# Nanobody mutations against a DUF768 protein

The target is a DUF768 domain-containing protein from an unclassified Mesorhizobium.

Target sequence: MTREEAEQGVRYFCTKWAEERGLPHQPENPRFSDFFSWLEQKSPGNLKFRSSTSVRDDVERWLIDEFKQGRRY

Starting nanobody (VHH), numbered sequentially rather than by an antibody scheme: QLQLVESGGGLVQPGGSLRLSCEASGFIFSISPMYWYRQAPGKQRELVAFINDDDSTKYADSVKGRFTISRDNAKNTVYLQMNSLRPEDTAIYYCVTDALASGKWGQYWGKGTPVTVSS

Every structure and binding effect described here is a computer prediction, not a measurement.

## Round 1

Problem: The starting nanobody is the first reference. What does W105M, in CDR3, do to it?

Solution: The mutation is predicted to be harmful. Trp105 lies against the target's helical residues Gln8, Gly9, Tyr12 and Phe13, whereas the methionine variant has no reliable binding pose. In this background, the broad, rigid ring may help settle the binder on the helix. Trp105 stays.

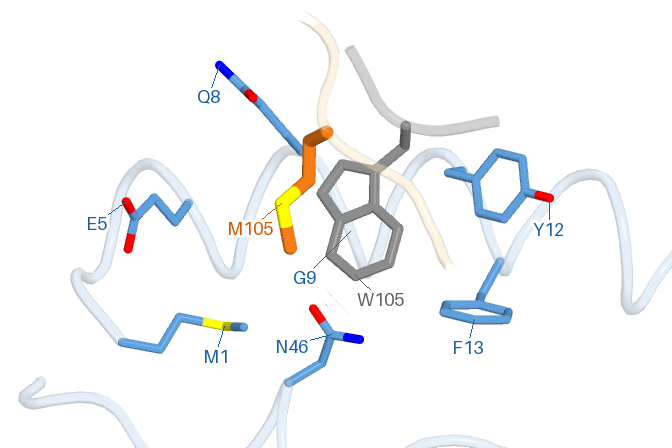
W105M beside target Gln8, Gly9, Tyr12 and Phe13, with the old side chain gray, the new one orange and target residues blue. Only one of the repeated predictions is pictured each time, with dashes for its possible hydrogen bonds; the description keeps to bonds found in a majority of the models.

## Round 2

Problem: How does the CDR3 pair L100H+G106V fare?

Solution: Together they are predicted to be harmful, and both are dropped. Leu100 rests on target Glu5 and Gly106 grazes target Tyr12, but the variant cannot be placed with confidence. A more polar residue at 100 or a less flexible backbone at 106 could be responsible.

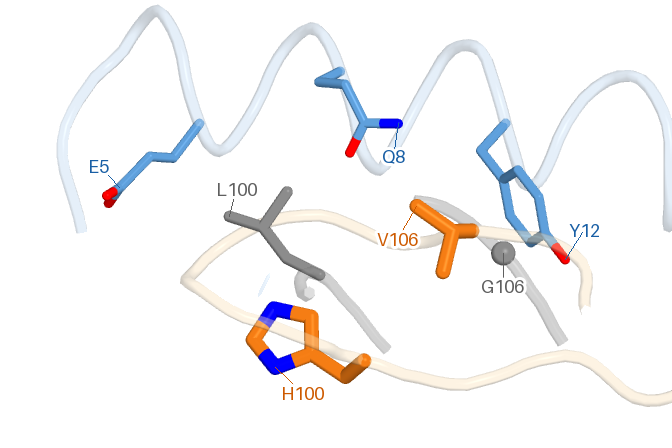
L100H+G106V near target Glu5, Gln8 and Tyr12.

## Round 3

Problem: I31L moves a side-chain branch in CDR1. What follows?

Solution: A harmful effect is predicted, so Ile31 stays. Its backbone forms a hydrogen bond to target Ser43, while the leucine variant lacks a dependable pose. Leucine has the same backbone groups, so this contact alone does not explain the result.

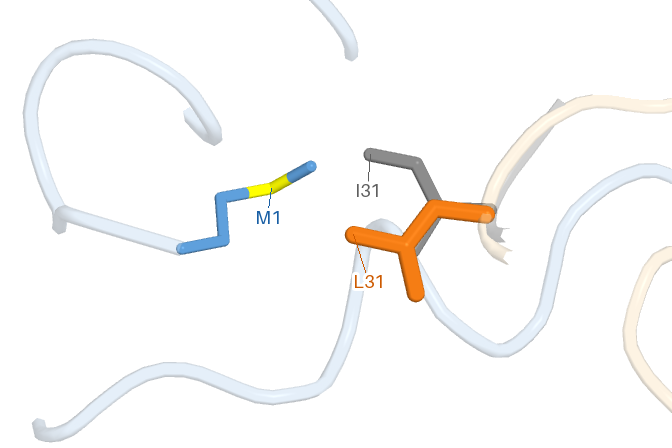
I31L laid onto the reference pose, near target Met1.

## Round 4

Problem: What happens when D53L makes a CDR2 position hydrophobic?

Solution: This is predicted to be harmful and is set aside. Asp53 sits against target Pro44 and hydrogen-bonds to the backbone of target Gly45. No convincing pose emerges with leucine, plausibly because its side chain cannot accept a hydrogen bond.

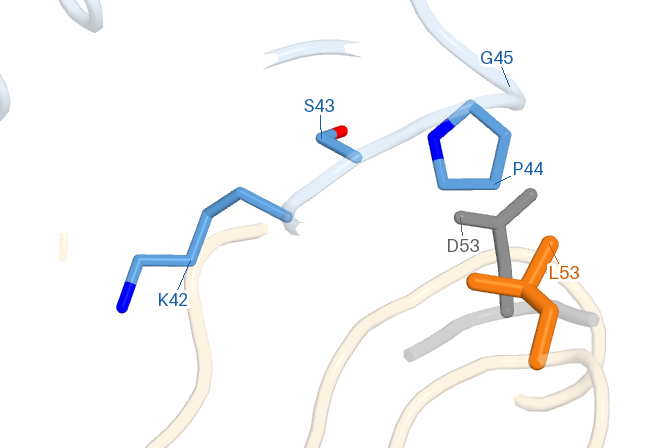
D53L beside target Lys42, Ser43, Pro44 and Gly45.

## Round 5

Problem: How does W105L, in CDR3, compare with the reference?

Solution: Leucine is predicted to be harmful here. Tryptophan covers target Gln8, Gly9, Tyr12 and Phe13, and with the smaller, branched replacement the binding mode becomes uncertain. As in round 1, this reference seems to need more than hydrophobicity at 105, and it keeps its tryptophan.

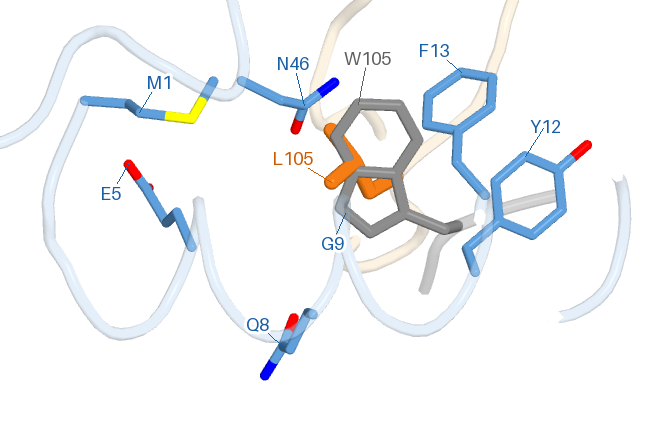
W105L facing target Gln8, Gly9, Tyr12 and Phe13.

## Round 6

Problem: D98L removes a negative charge from CDR3. What is the effect?

Solution: The change is predicted to be harmful. Asp98 hydrogen-bonds to target Tyr12 and nestles against both that ring and target Phe13, while the variant has no trustworthy pose. Aromatic neighbours might seem to suit leucine, but the carboxylate's polar bonding probably matters more. Asp98 is retained.

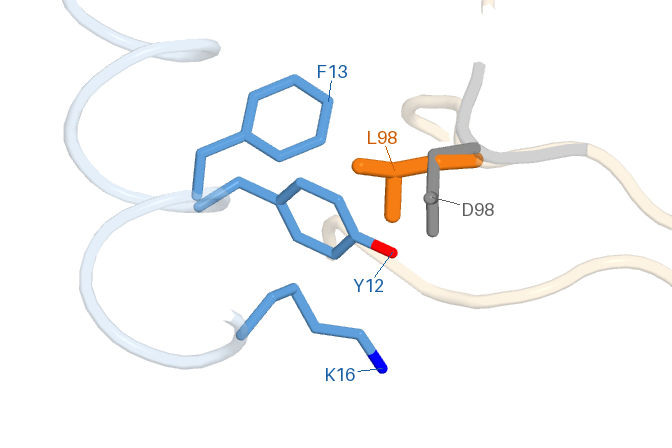
D98L laid onto the reference pose, with target Tyr12, Phe13 and Lys16.

## Round 7

Problem: What comes of adding a side chain in CDR3 with G103T?

Solution: It is predicted to be harmless, leaving the design about level. Glycine and threonine alike only brush target Gln8, so the added atoms appear to find little to engage. The reference keeps Gly103.

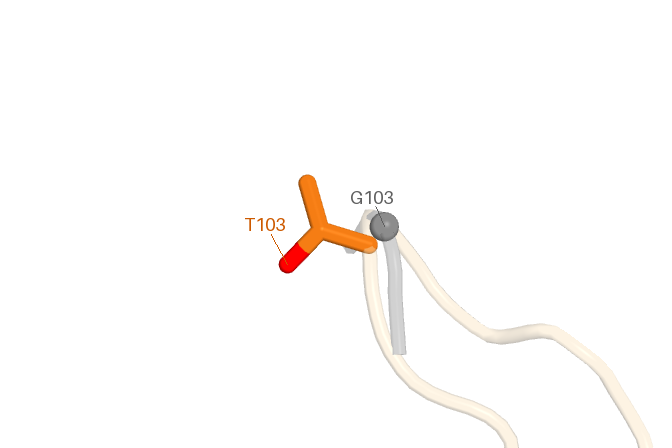
G103T, with no target residue close enough to be drawn.

## Round 8

Problem: D54E lengthens an acidic CDR2 side chain by one carbon. Does it matter?

Solution: The mutation is predicted to be helpful. Asp54 leans on target Pro44, and Glu54 keeps that contact while adding a salt bridge to target Lys48. The extra reach probably brings the carboxylate within range of this loop lysine. The D54E variant becomes the reference.

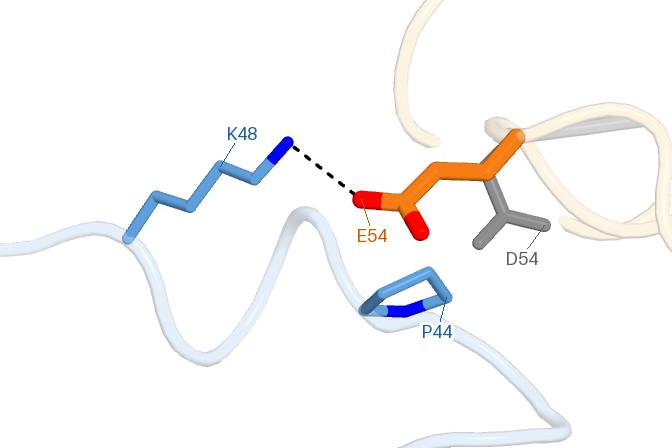
D54E with target Pro44 and Lys48.

## Round 9

Problem: With Glu54 in place, what does W105M do in CDR3?

Solution: This time it is predicted to be helpful, and it joins the reference. Met105 preserves tryptophan's packing against target Gln8, Gly9, Tyr12 and Phe13, giving up a contact the ring made here with target Asn46.

Only D54E separates this from round 1. Perhaps a better anchored CDR2 lets a flexible side chain serve at 105, although the contacts do not show why methionine comes out ahead.

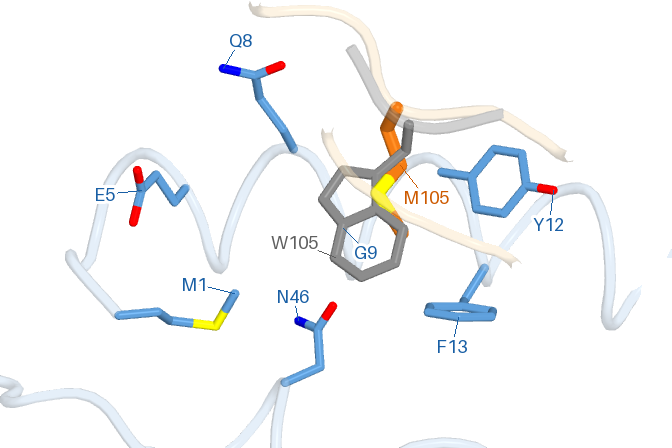
W105M among target Gln8, Gly9, Tyr12, Phe13 and Asn46.

## Round 10

Problem: What is the result of I31H+G103E, in CDR1 and CDR3 respectively?

Solution: The pair is predicted to be very harmful and is discarded. Ile31 now touches target Met1 and Gly45 besides making its backbone bond to target Ser43, and Gly103 skims target Gln8. The variant yields no credible pose. Histidine may suit the methionine contact poorly, but the new charge at 103 could also contribute.

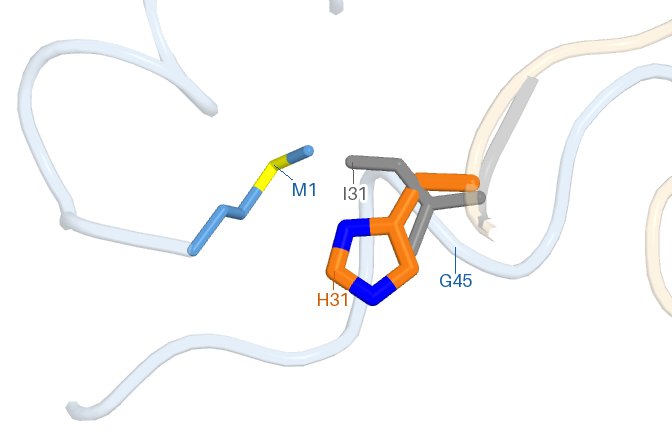
I31H near target Met1 and Gly45.

## Round 11

Problem: How does the design respond to I31L+Q107E, again in CDR1 and CDR3?

Solution: The combination is predicted to be helpful, and both mutations are carried forward. Leu31 still contacts target Met1 and Gly45 but loses the backbone bond to target Ser43. Glu107 keeps glutamine's backbone hydrogen bond to target Tyr12 and adds a salt bridge to target Lys16, which now also pairs with the binder's Asp98.

Since I31L alone was unfavorable in round 3, the charge pairing is the likelier source of the gain. The background has changed, however, and neither mutation is isolated here.

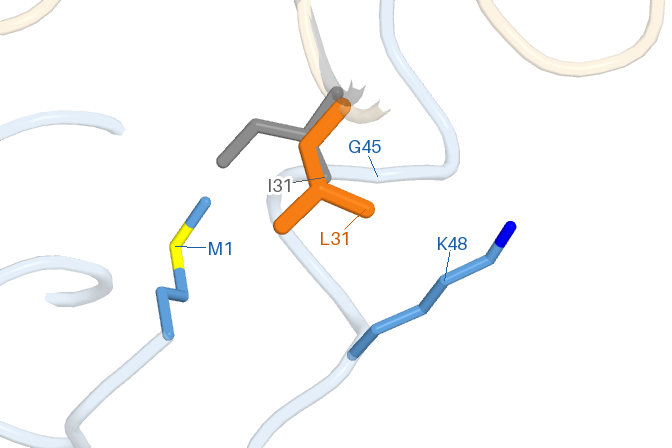
I31L with target Met1, Gly45 and Lys48.

## Round 12

Problem: What does E107L, from acid to hydrocarbon, do in CDR3?

Solution: It is predicted to be strongly harmful, so Glu107 remains. The glutamate bonds to target Tyr12 through its backbone and to target Lys16 through its charge. With leucine the complex cannot be modelled confidently, which suggests that the salt bridge is important.

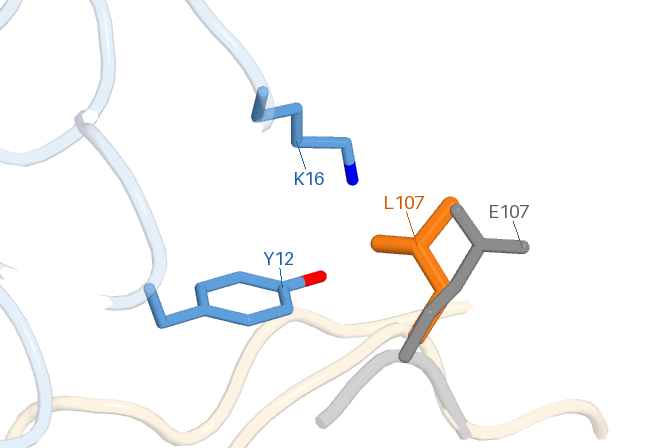
E107L laid onto the reference pose, beside target Tyr12 and Lys16.

## Round 13

Problem: F50E+D98W puts an acid in CDR2 and an aromatic ring in CDR3. How does the exchange turn out?

Solution: It is predicted to be very harmful and is not kept. Glu50 replaces phenylalanine's packing against target Lys42 with a salt bridge. Trp98 presses against target Tyr12, Phe13, Lys16 and Trp38, but loses aspartate's hydrogen bond to Tyr12 and salt bridge to Lys16. The binder's Glu107 loses its bridge to that lysine too.

Disrupting this polar network probably outweighs the new contacts, though either mutation could share the blame.

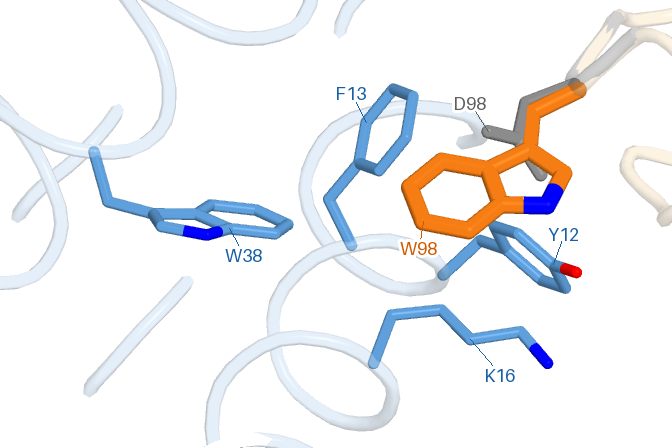
D98W among target Tyr12, Phe13, Lys16 and Trp38.

## Round 14

Problem: What if CDR3 takes a polar ring through E107H?

Solution: A large harmful effect is predicted, and the reference stands. Glu107 engages target Tyr12 and Lys16, whereas the histidine variant has no well-defined placement. Like leucine, histidine offers the lysine no negative charge, so polarity alone appears insufficient.

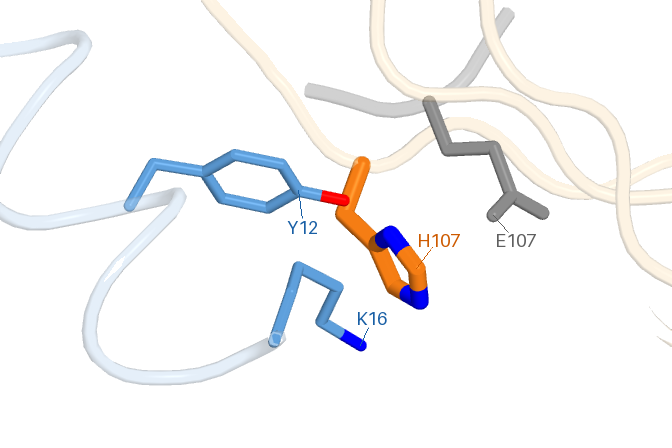
E107H next to target Tyr12 and Lys16.

## Round 15

Problem: What follows when F50T removes an aromatic ring from CDR2?

Solution: The mutation is predicted to be harmless, with no clear gain. Phe50 lies against target Lys42, while Thr50 makes no lasting target contact. The binder's Tyr35 picks up packing and a hydrogen bond with that lysine, which may compensate. Phe50 stays in the reference.

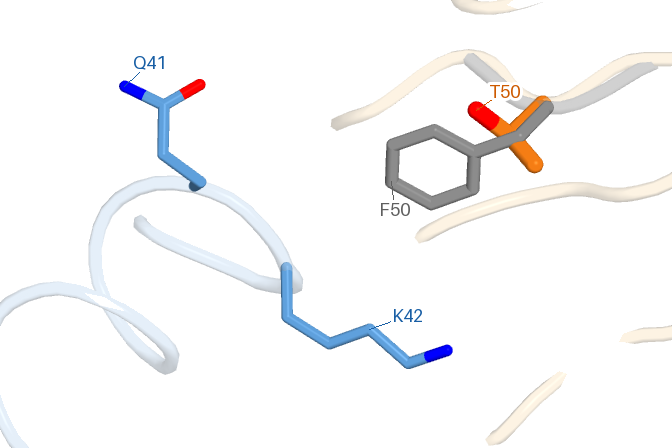
F50T near target Gln41 and Lys42.

## Round 16

Problem: M105A trims a CDR3 side chain to a methyl group. How does it fare?

Solution: Alanine is predicted to be harmless, roughly matching the reference, which keeps Met105. Methionine spans target Gln8, Gly9, Tyr12 and Phe13, while alanine reaches only Tyr12. The binder's Leu100 gains a contact with target Gln8, possibly offsetting the loss. Bulk at 105 seems dispensable in this background.

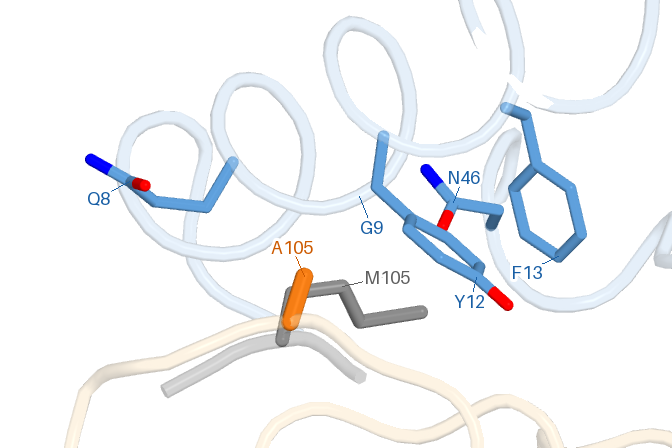
M105A facing target Gln8, Gly9, Tyr12 and Phe13.

## The best design and what the target wants

The best design is the reference from round 11, I31L+D54E+W105M+Q107E. It is predicted to be far better than the start, and its interface is modelled with confidence.

Final sequence: QLQLVESGGGLVQPGGSLRLSCEASGFIFSLSPMYWYRQAPGKQRELVAFINDEDSTKYADSVKGRFTISRDNAKNTVYLQMNSLRPEDTAIYYCVTDALASGKMGEYWGKGTPVTVSS

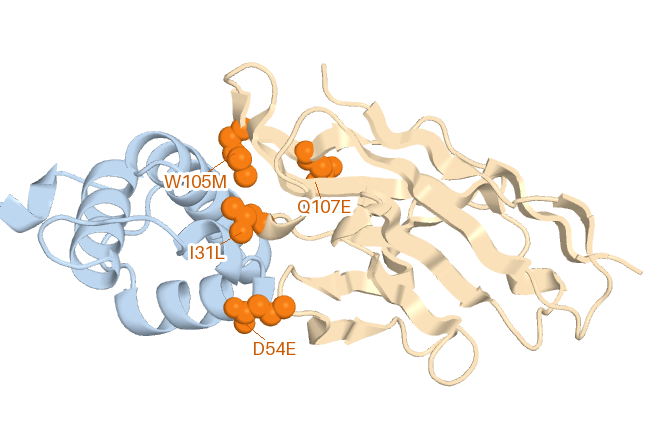
The whole final complex, with the target pale blue, the binder pale orange and side chains that differ from the start as orange spheres.

The predictions favor acidic side chains that reach the target's Lys16 and Lys48. In CDR3, Asp98 and Glu107 both pair with target Lys16 and hydrogen-bond to target Tyr12. In CDR2, Asp53 and Glu54 pair with target Lys48, with the longer acid preferred at 54. The binder's Asn52 and Asp53 also rest on target Pro44 and bond to the target backbone at Gln41 and Gly45, respectively.

Nonpolar packing completes the modelled interface: Leu31 on target Met1 and Gly45, Pro33 on target Ser43, Phe50 on target Lys42, Leu100 on target Glu5, and Met105 on the helix around target Tyr12. With the salt bridges in place, either position 50 or 105 tolerates a smaller residue.

The predictions argue against replacing the binder's acids at 53, 98 or 107 with hydrophobic residues, against histidine at 107, and against the pairs L100H+G106V and I31H+G103E. Choices at 105, and possibly at 31, depend on the rest of the binder and are best judged in the design that will carry them.